The target was an Immunity protein 35 domain-containing protein from Actinomycetes, and the sequence used here may be just one domain of it.

Target sequence: MGEPAIIVQTHEELSALIDRVSTRSATQPYPSLVEVSIAEDPYGFPTVNAGIGAEKGYVRISGMDELRATQGTPDATGVRVYDFQGHETLIPASYEVPLDTVRAVLAAYLDHGGLIPADFPHLREVTEA

The site centred on a gap between two target strands. A 94-residue minibinder slotted its first strand into that gap, while its helices and C-terminal tail lay against the surrounding surface.

Starting binder: HKIIIYDYGIKTRESRIVTAEVKEKKYERLIEMIKNKKLSKEEQRLLNELEELLKRMKKTKDDDEKIELMERILKILKENKGLAHKGHPYPHLF

Predicted complex (target, then binder):
Amino acid sequence: MGEPAIIVQTHEELSALIDRVSTRSATQPYPSLVEVSIAEDPYGFPTVNAGIGAEKGYVRISGMDELRATQGTPDATGVRVYDFQGHETLIPASYEVPLDTVRAVLAAYLDHGGLIPADFPHLREVTEA
Amino acid sequence: HKIIIYDYGIKTRESRIVTAEVKEKKYERLIEMIKNKKLSKEEQRLLNELEELLKRMKKTKDDDEKIELMERILKILKENKGLAHKGHPYPHLF
């Protein structure tokens, strides 16, 4: 079901959603971008966005006091392009990780009600210009 | 727990409308945070424009207009990152 806003309550539902987005992303010029919120406060902070590609993706968590993002290859340079409704969204190439890492981060988001632990693996505090 | 995921890669008319509704709420929150800051004359002018666009976006019953207004707000925020940063140090650029 290709719904633009999807309620997810279980790891099975989350995995199925990620699989559908990943499969669609494989057919597109740029992989798709999603935004993730707790259902009780869908417009609040921290804001979470994720890119879900065929084999890679990223997660960016934008809080008021810190920015966290997935960290893949530390020496990666340049940008990667993700799709927001036909608009190009640039992210640092270093944010890209294997899709399984994206799955793990989003599962932790679900499990902790939007409060991913500060020491969660693969997520690091980052700075952006 | 229960989360909501917005899939911004679906490009149907229905998805574009839902996206505009989501962004209306998120832009409203960002704009409110900017209002609480000390602004230059030019920044105040830009904020006034953003507030007018958001007001029209909230009132319109024309879905195509709502989508267009979302995109105009996005363009202003992308072109004036300093203003967006007054609302949030790490603002969304989408």
């Amino acid at each position: 079901m290709g719904e633009p806003a999807i309620i997810v309550q279980t790891h099975e539902e989350l995995s199925a959603l990620i699989d559908r987005v990943s499969t669609r992303s494989a057919t597109q010029p740029y992989p798709s971008l999603v935004e993730v919120s707790i259902a009780e406060d869908p417009y609040g902070f921290p804001t979470v966005n994720a890119g879900i590609g065929a084999e890679k993706g990223y997660v960016r968590i934008s809080g008021m006091d810190e920015l966290r993002a997935t960290q893949g290859t530390p020496d990666a340079t340049g940008v990667r392009v993700y799709d927001f409704q036909g608009h190009e969204t640039l992210i640092p190439a270093s944010y890209e990780v294997p899709l399984d890492t994206v799955r793990a981060v989003l599962a932790a988001y679900l499990d902790h009600g939007g409060l991913i632990p500060a020491d969660f693996p693969h997520l690091r505090e980052v700075t952006e210009a | 727990h229960k989360i909501i995921i917005y899939d911004y890669g679906i490009k149907t008319r229905e998805s574009r409308i839902v996206t505009a509704e989501v962004k209306e709420k998120k832009y409203e929150r960002l704009i409110e945070m900017i209002k609480n800051k000390k602004l230059s004359k030019e920044e105040q002018r830009l904020l006034n424009e953003l507030e007018e666009l958001l007001k029209r976006m909230k009132k319109t019953k024309d879905d195509d207009e709502k989508i267009e207004l979302m995109e105009r707000i996005l363009k202003i925020l992308k072109e004036n990152k300093g203003l967006a940063h007054k609302g949030h140090p790490y603002p969304h650029l989408f």

All structures and effects on binding here were computed, with each outcome judged from a predicted interface and nothing measured. Each round changed the current lead, the best binder up to that point.

## Round 1: Y6H/I10L

The binder's strand residue Y6 lay against target A5 and E35, while I10, in the following loop, touched target G2, E3 and Q85. Together, the changes decreased the binder's predicted affinity.

H6 kept the tyrosine's contacts, but L10 moved to target R24 and Q28, and binder D7 lost its backbone hydrogen bond to target P4. The end of the strand may have loosened, though neither change was tested alone.

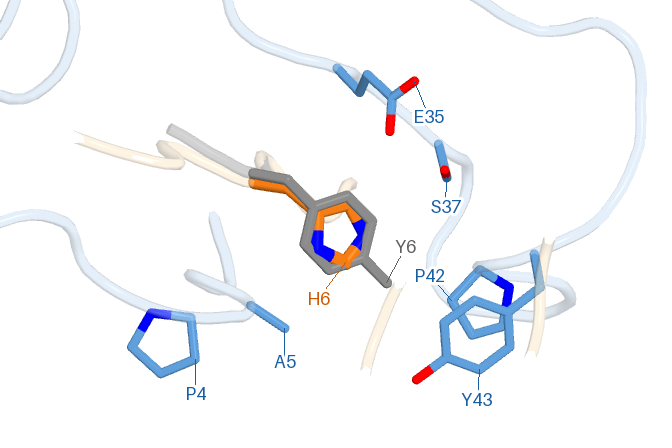
Y6H, with the old side chain in gray, the new one in orange, and target residues including A5 and E35 in blue. Dashes in these pictures mark polar contacts in a single prediction; the text counts only contacts that most of the models share.

## Round 2: K2N/I4Y

Just before the binder's strand, K2 touched target I7 and Q9; within it, I4 touched target I7 and S37. Grafting K2N/I4Y onto the current lead loosened its modelled grip.

N2 added a hydrogen bond to target Q9, and Y4 reached target A5, A39 and P42. However, binder D7 again lost its bond to target P4, hinting that the pair disturbed the strand's seating.

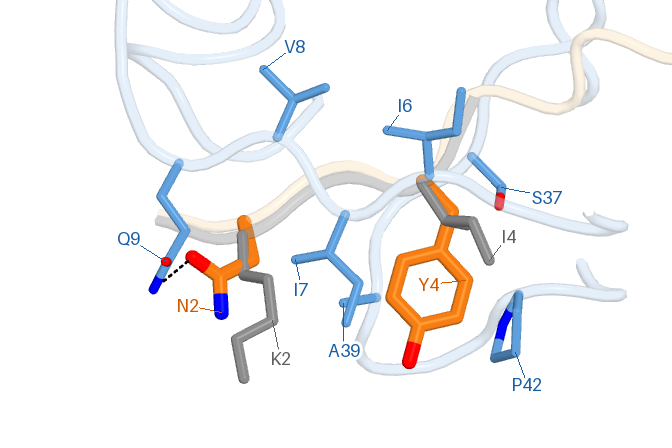
K2N/I4Y beside target I7, Q9, S37 and P42.

## Round 3: V22L

V22, on the binder's first helix, only grazed target Y43. Introducing leucine was predicted to impair binding.

L22 grazed the same residue, and the contacts offered no clear explanation.

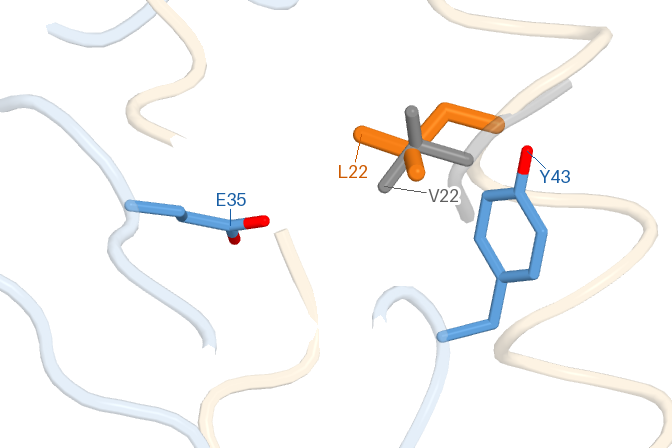
V22L near target E35 and Y43.

## Round 4: I3L

The binder's strand residue I3 nestled among target V8, Y109 and L110. After I3L, computed affinity was about the same, so the starting design remained the current lead.

L3 kept the backbone bond to target V8 while shifting some packing to target V36. This hydrophobic pocket apparently accepted either shape.

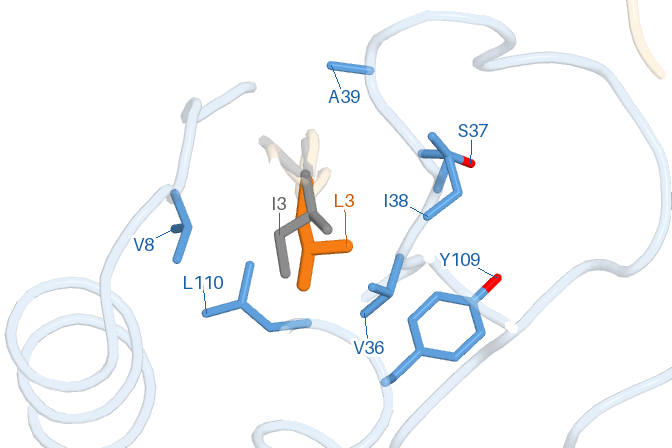
I3L among target V8, V36, Y109 and L110.

## Round 5: K23F

K23, on the binder's first helix, formed a salt bridge with target E35 and leaned on target F84. The K23F variant was predicted to bind more tightly, and it became the current lead.

F23 made no consistent target contact in this model, but binder Y8 gained packing against target L33 and V34. The ring may have helped indirectly by settling nearby side chains.

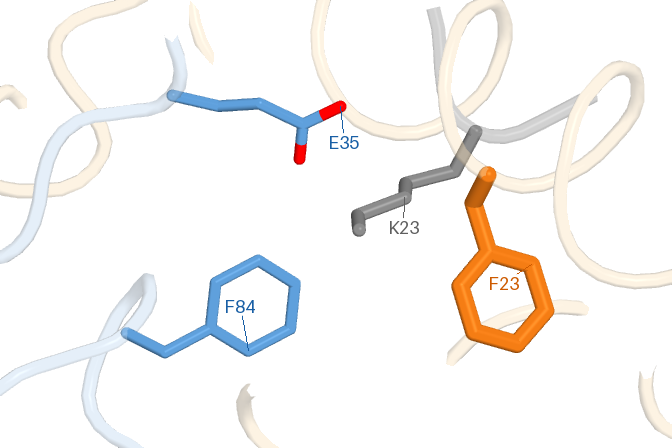
K23F near target E35 and F84.

## Round 6: M70F/L74Y

On the binder's third helix, M70 had no lasting target contact, while L74 touched target F84 and H87. The double change increased predicted affinity and was carried forward with K23F.

F70 now reached target F84, and Y74 kept the leucine's partners. A fuller aromatic enclosure around that target ring is a plausible reason, with the credit going to the pair.

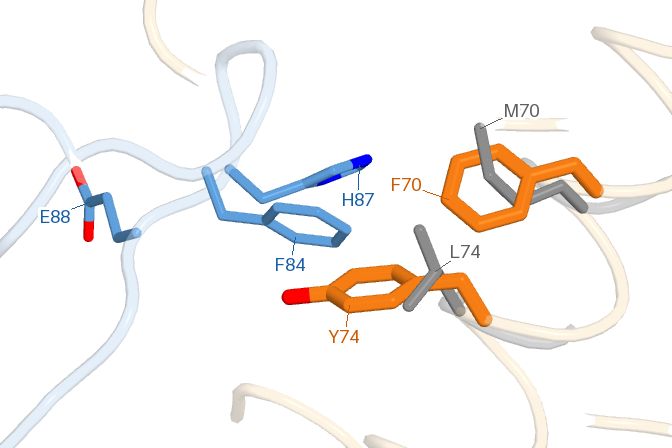
M70F/L74Y beside target F84, H87 and E88.

## Round 7: S15K/L93I

S15, on the binder's first helix, touched target P4 and hydrogen-bonded to target Q85. In the tail, L93 contacted target N49, F84 and T89. Adding both changes greatly loosened the modelled grip.

K15 only brushed the target, and I93 had no stable contact. A long lysine may fit poorly where serine sat, or isoleucine's branching may have displaced the tail.

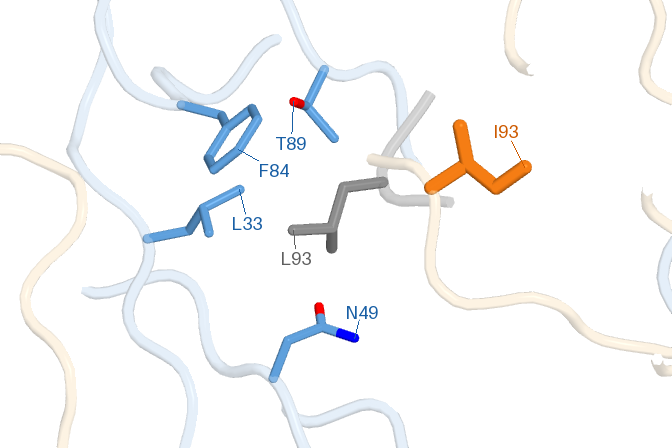
L93I near target L33, N49, F84 and T89.

## Round 8: Y6V

Binder Y6 rested on target A5 and E35 and paired with the latter's backbone. Introducing valine had essentially no effect on predicted binding, and the change was set aside.

V6 lost the side-chain packing but kept the backbone bond, suggesting that the ring contributed little.

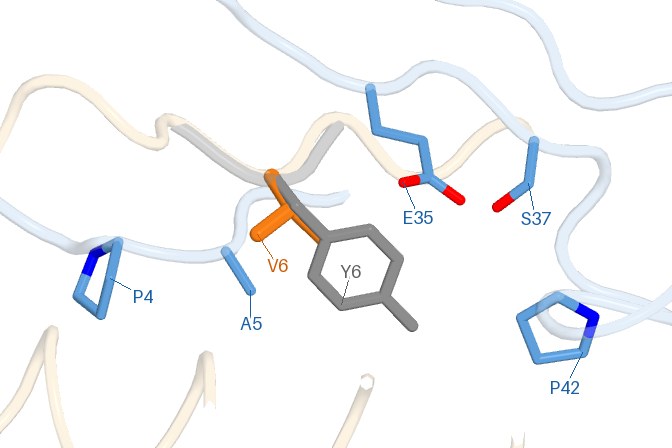
Y6V beside target A5, E35 and P42.

## Round 9: L93F/F94Q

At the binder's tip, L93 contacted target N49, F84 and T89, while F94 skimmed target T89 and L90. After L93F/F94Q, computed affinity was lower.

F93 found no regular partner, and Q94 hydrogen-bonded to target E128. Binder Y8 also lost its backbone pairing with target L33 and Q85, so the original tail may have helped support that loop.

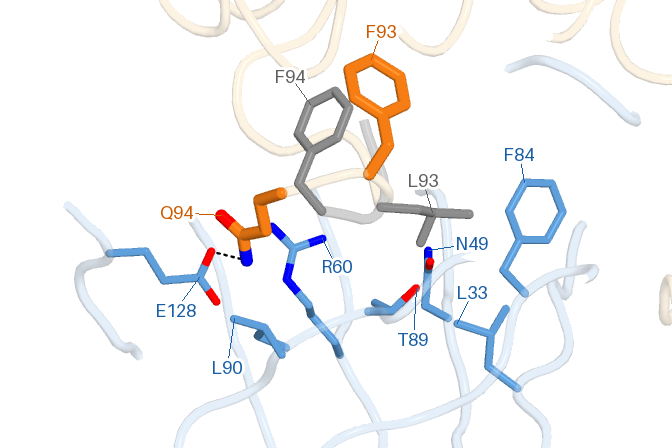
L93F/F94Q with target N49, F84, T89 and E128.

## Round 10: Y6F

This change removed the hydroxyl from binder Y6, whose ring lay on target A5 and E35. The variant was predicted to bind about as tightly as the current lead and was not kept.

F6 preserved those contacts and also touched target P42. The hydroxyl appeared dispensable.

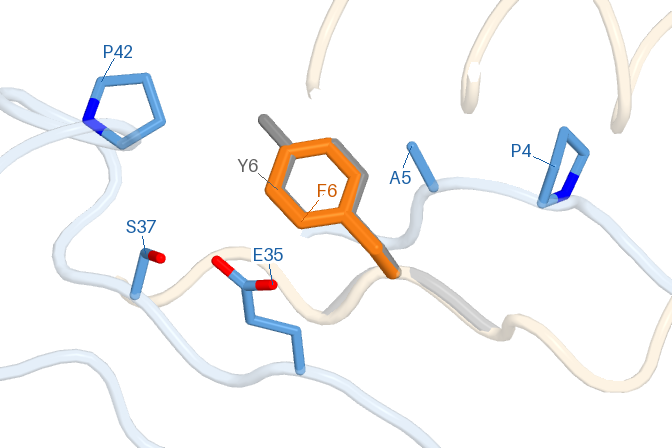
Y6F beside target A5, E35 and P42.

## Round 11: Y8K/Y90P

Just past the binder's strand, Y8 paired with the backbones of target L33 and Q85, hydrogen-bonded to target E35 and pressed against target F84. In the tail, Y90 touched target F45. The two changes sharply decreased predicted affinity.

K8 touched only target G2, and P90 made glancing contacts. Losing the network around position 8 probably hurt, although proline's rigid backbone may also have disrupted the tail.

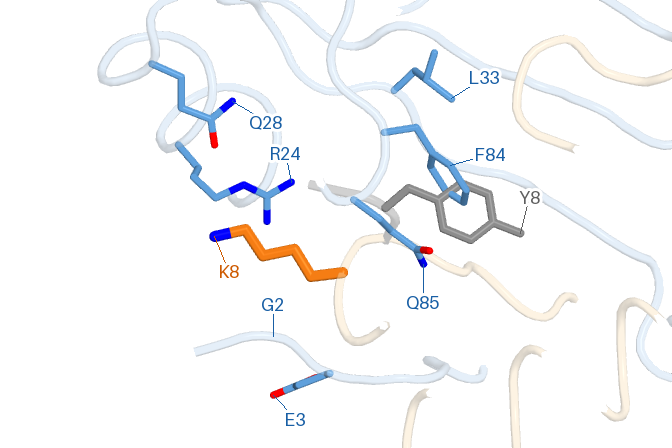
Y8K with target G2, L33, F84 and Q85.

## Round 12: Y8A

Here binder Y8 alone was changed, removing the side chain that met target E35, F84 and Q85. Grafting Y8A onto the current lead left its modelled grip far looser.

A8 retained backbone pairing with target L33 and Q85 and still touched target F84, but no longer reached target E35. Backbone bonds were apparently not enough without a large side chain filling the space.

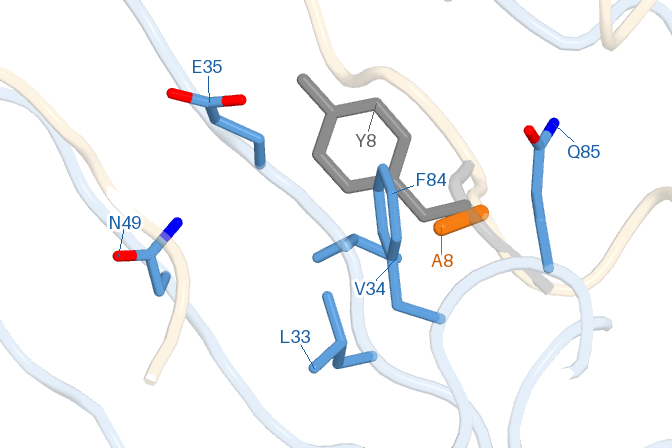
Y8A among target L33, E35, F84 and Q85.

## Round 13: T12Y

The binder's loop residue T12 had no persistent target contact. Introducing tyrosine made no real difference to predicted binding, so threonine stayed.

Y12 touched target M1 and hydrogen-bonded to the backbone of target G2. Chain ends are often mobile, which may have limited the value of these contacts.

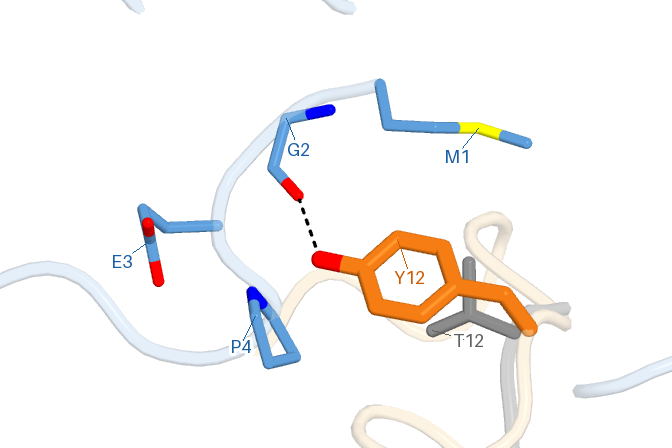
T12Y near target M1, G2, E3 and P4.

## Round 14: Y74I

Y74, on the binder's third helix, lay against target F84 and H87. After Y74I, computed affinity was about the same, and tyrosine was retained.

I74 touched only target H87. A ring here seemed unnecessary, hinting that M70F mattered in round 6, although it was never tested alone.

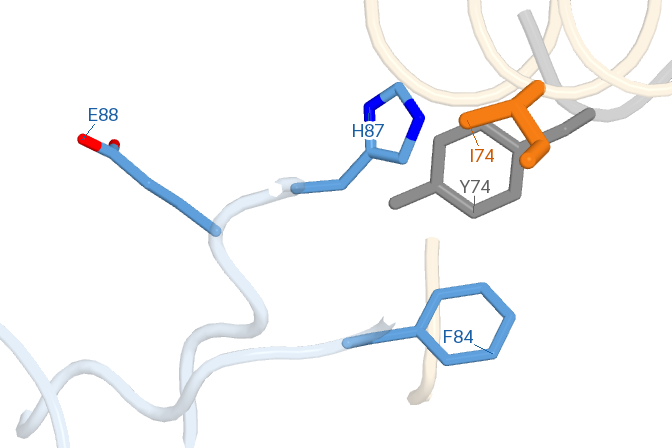
Y74I beside target F84, H87 and E88.

## Round 15: Y8M

Methionine replaced binder Y8, which packed against target E35, F84 and Q85 and hydrogen-bonded to the glutamate. The variant was predicted to bind less tightly than the current lead.

M8 kept the backbone pairing and much of the packing but lost the hydrogen bond to target E35. The drop was milder than with alanine, suggesting that bulk helped while tyrosine's ring or hydroxyl supplied something more.

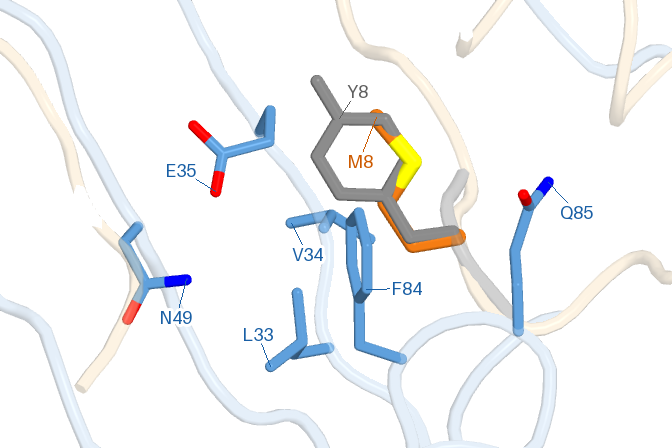
Y8M among target L33, E35, F84 and Q85.

## Round 16: K25H

K25, on the binder's first helix, rested against target Y43. The change did not appreciably alter predicted affinity and was dropped.

H25 touched the same ring, so a full positive charge was probably not needed.

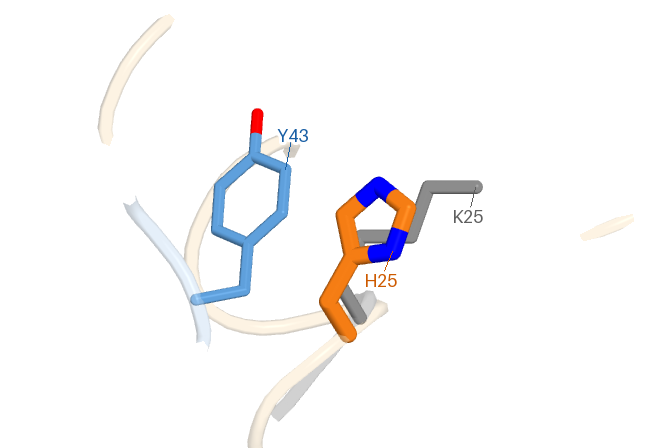
K25H beside target Y43.

## Round 17: R29G

Further along that helix, binder R29 touched target Y43 and hydrogen-bonded to its backbone. Placing glycine there loosened the modelled grip.

G29 no longer reached the target. The missing contacts could explain the loss, as could glycine's tendency to destabilize helices.

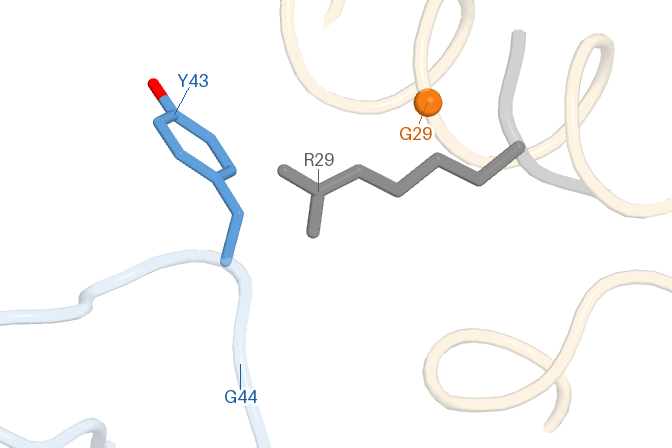
R29G near target Y43 and G44.

## Round 18: Y74R

This change put a charge where binder Y74 met target F84 and H87. Introducing arginine was predicted to impair binding.

R74 hydrogen-bonded to target H87 but left target F84, and binder Y8 lost its backbone pairing. Isoleucine had given up the same F84 contact without penalty, so the likelier cause was a long, charged side chain unsettling this hydrophobic cluster.

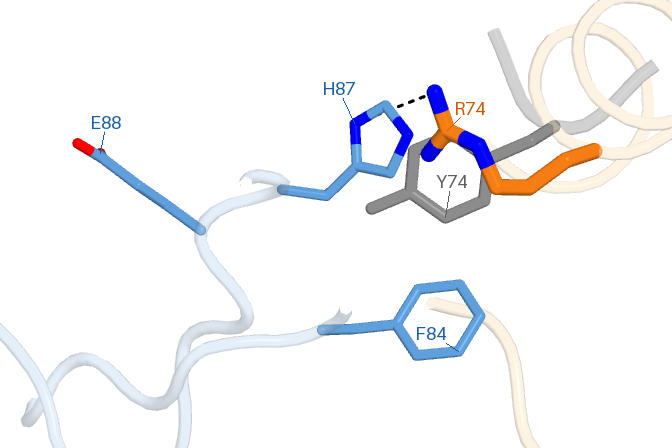
Y74R beside target F84, H87 and E88.

## Round 19: P91F

P91, in the binder's tail, touched target T47. The P91F variant was predicted to bind more tightly and became the current lead.

F91 settled against target F45, as did binder R29 and M33. The new ring, perhaps aided by a freer backbone, seemed to gather the tail and first helix around that hydrophobic side chain.

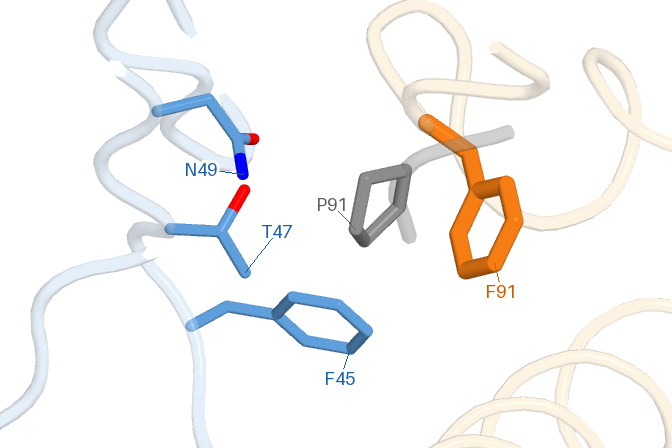
P91F near target F45, T47 and N49.

## The resulting binder

The best design overall carried K23F/M70F/L74Y/P91F. It had a confidently modelled interface and was predicted to bind far better than the starting binder.

Final sequence: HKIIIYDYGIKTRESRIVTAEVFEKKYERLIEMIKNKKLSKEEQRLLNELEELLKRMKKTKDDDEKIELFERIYKILKENKGLAHKGHPYFHLF

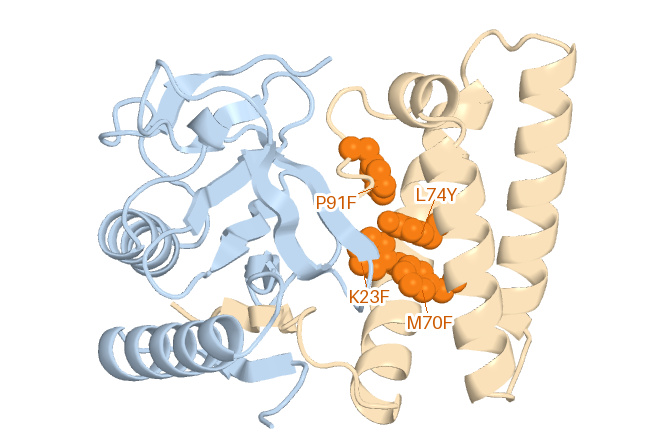
The final complex, with the target in pale blue, the binder in pale orange and the K23F/M70F/L74Y/P91F side chains as orange spheres.

## What this target wants

The predictions favored a binder strand held by backbone pairing, with hydrophobic side chains at positions 3 and 5 facing target V8 and V36, and D7 forming a salt bridge with target R24. Of these binder positions, only 3 was varied, and it accepted isoleucine or leucine. Position 6 tolerated valine or phenylalanine, but position 8 preferred tyrosine, which both filled the space and hydrogen-bonded to target E35.

They also favored hydrophobic cover for two target rings. Binder F23, F70 and Y74 ended up around target F84, with isoleucine serving about as well at 74. Binder F91 joined R29 and M33 at target F45.

The changes to avoid, by these predictions, were shrinking binder Y8 or placing arginine at 74, glycine at 29 or leucine at 22. Replacing binder L93 also looked risky, though it was only tried alongside other changes. New side-chain hydrogen bonds did not rescue designs that lost backbone pairing at the end of the strand.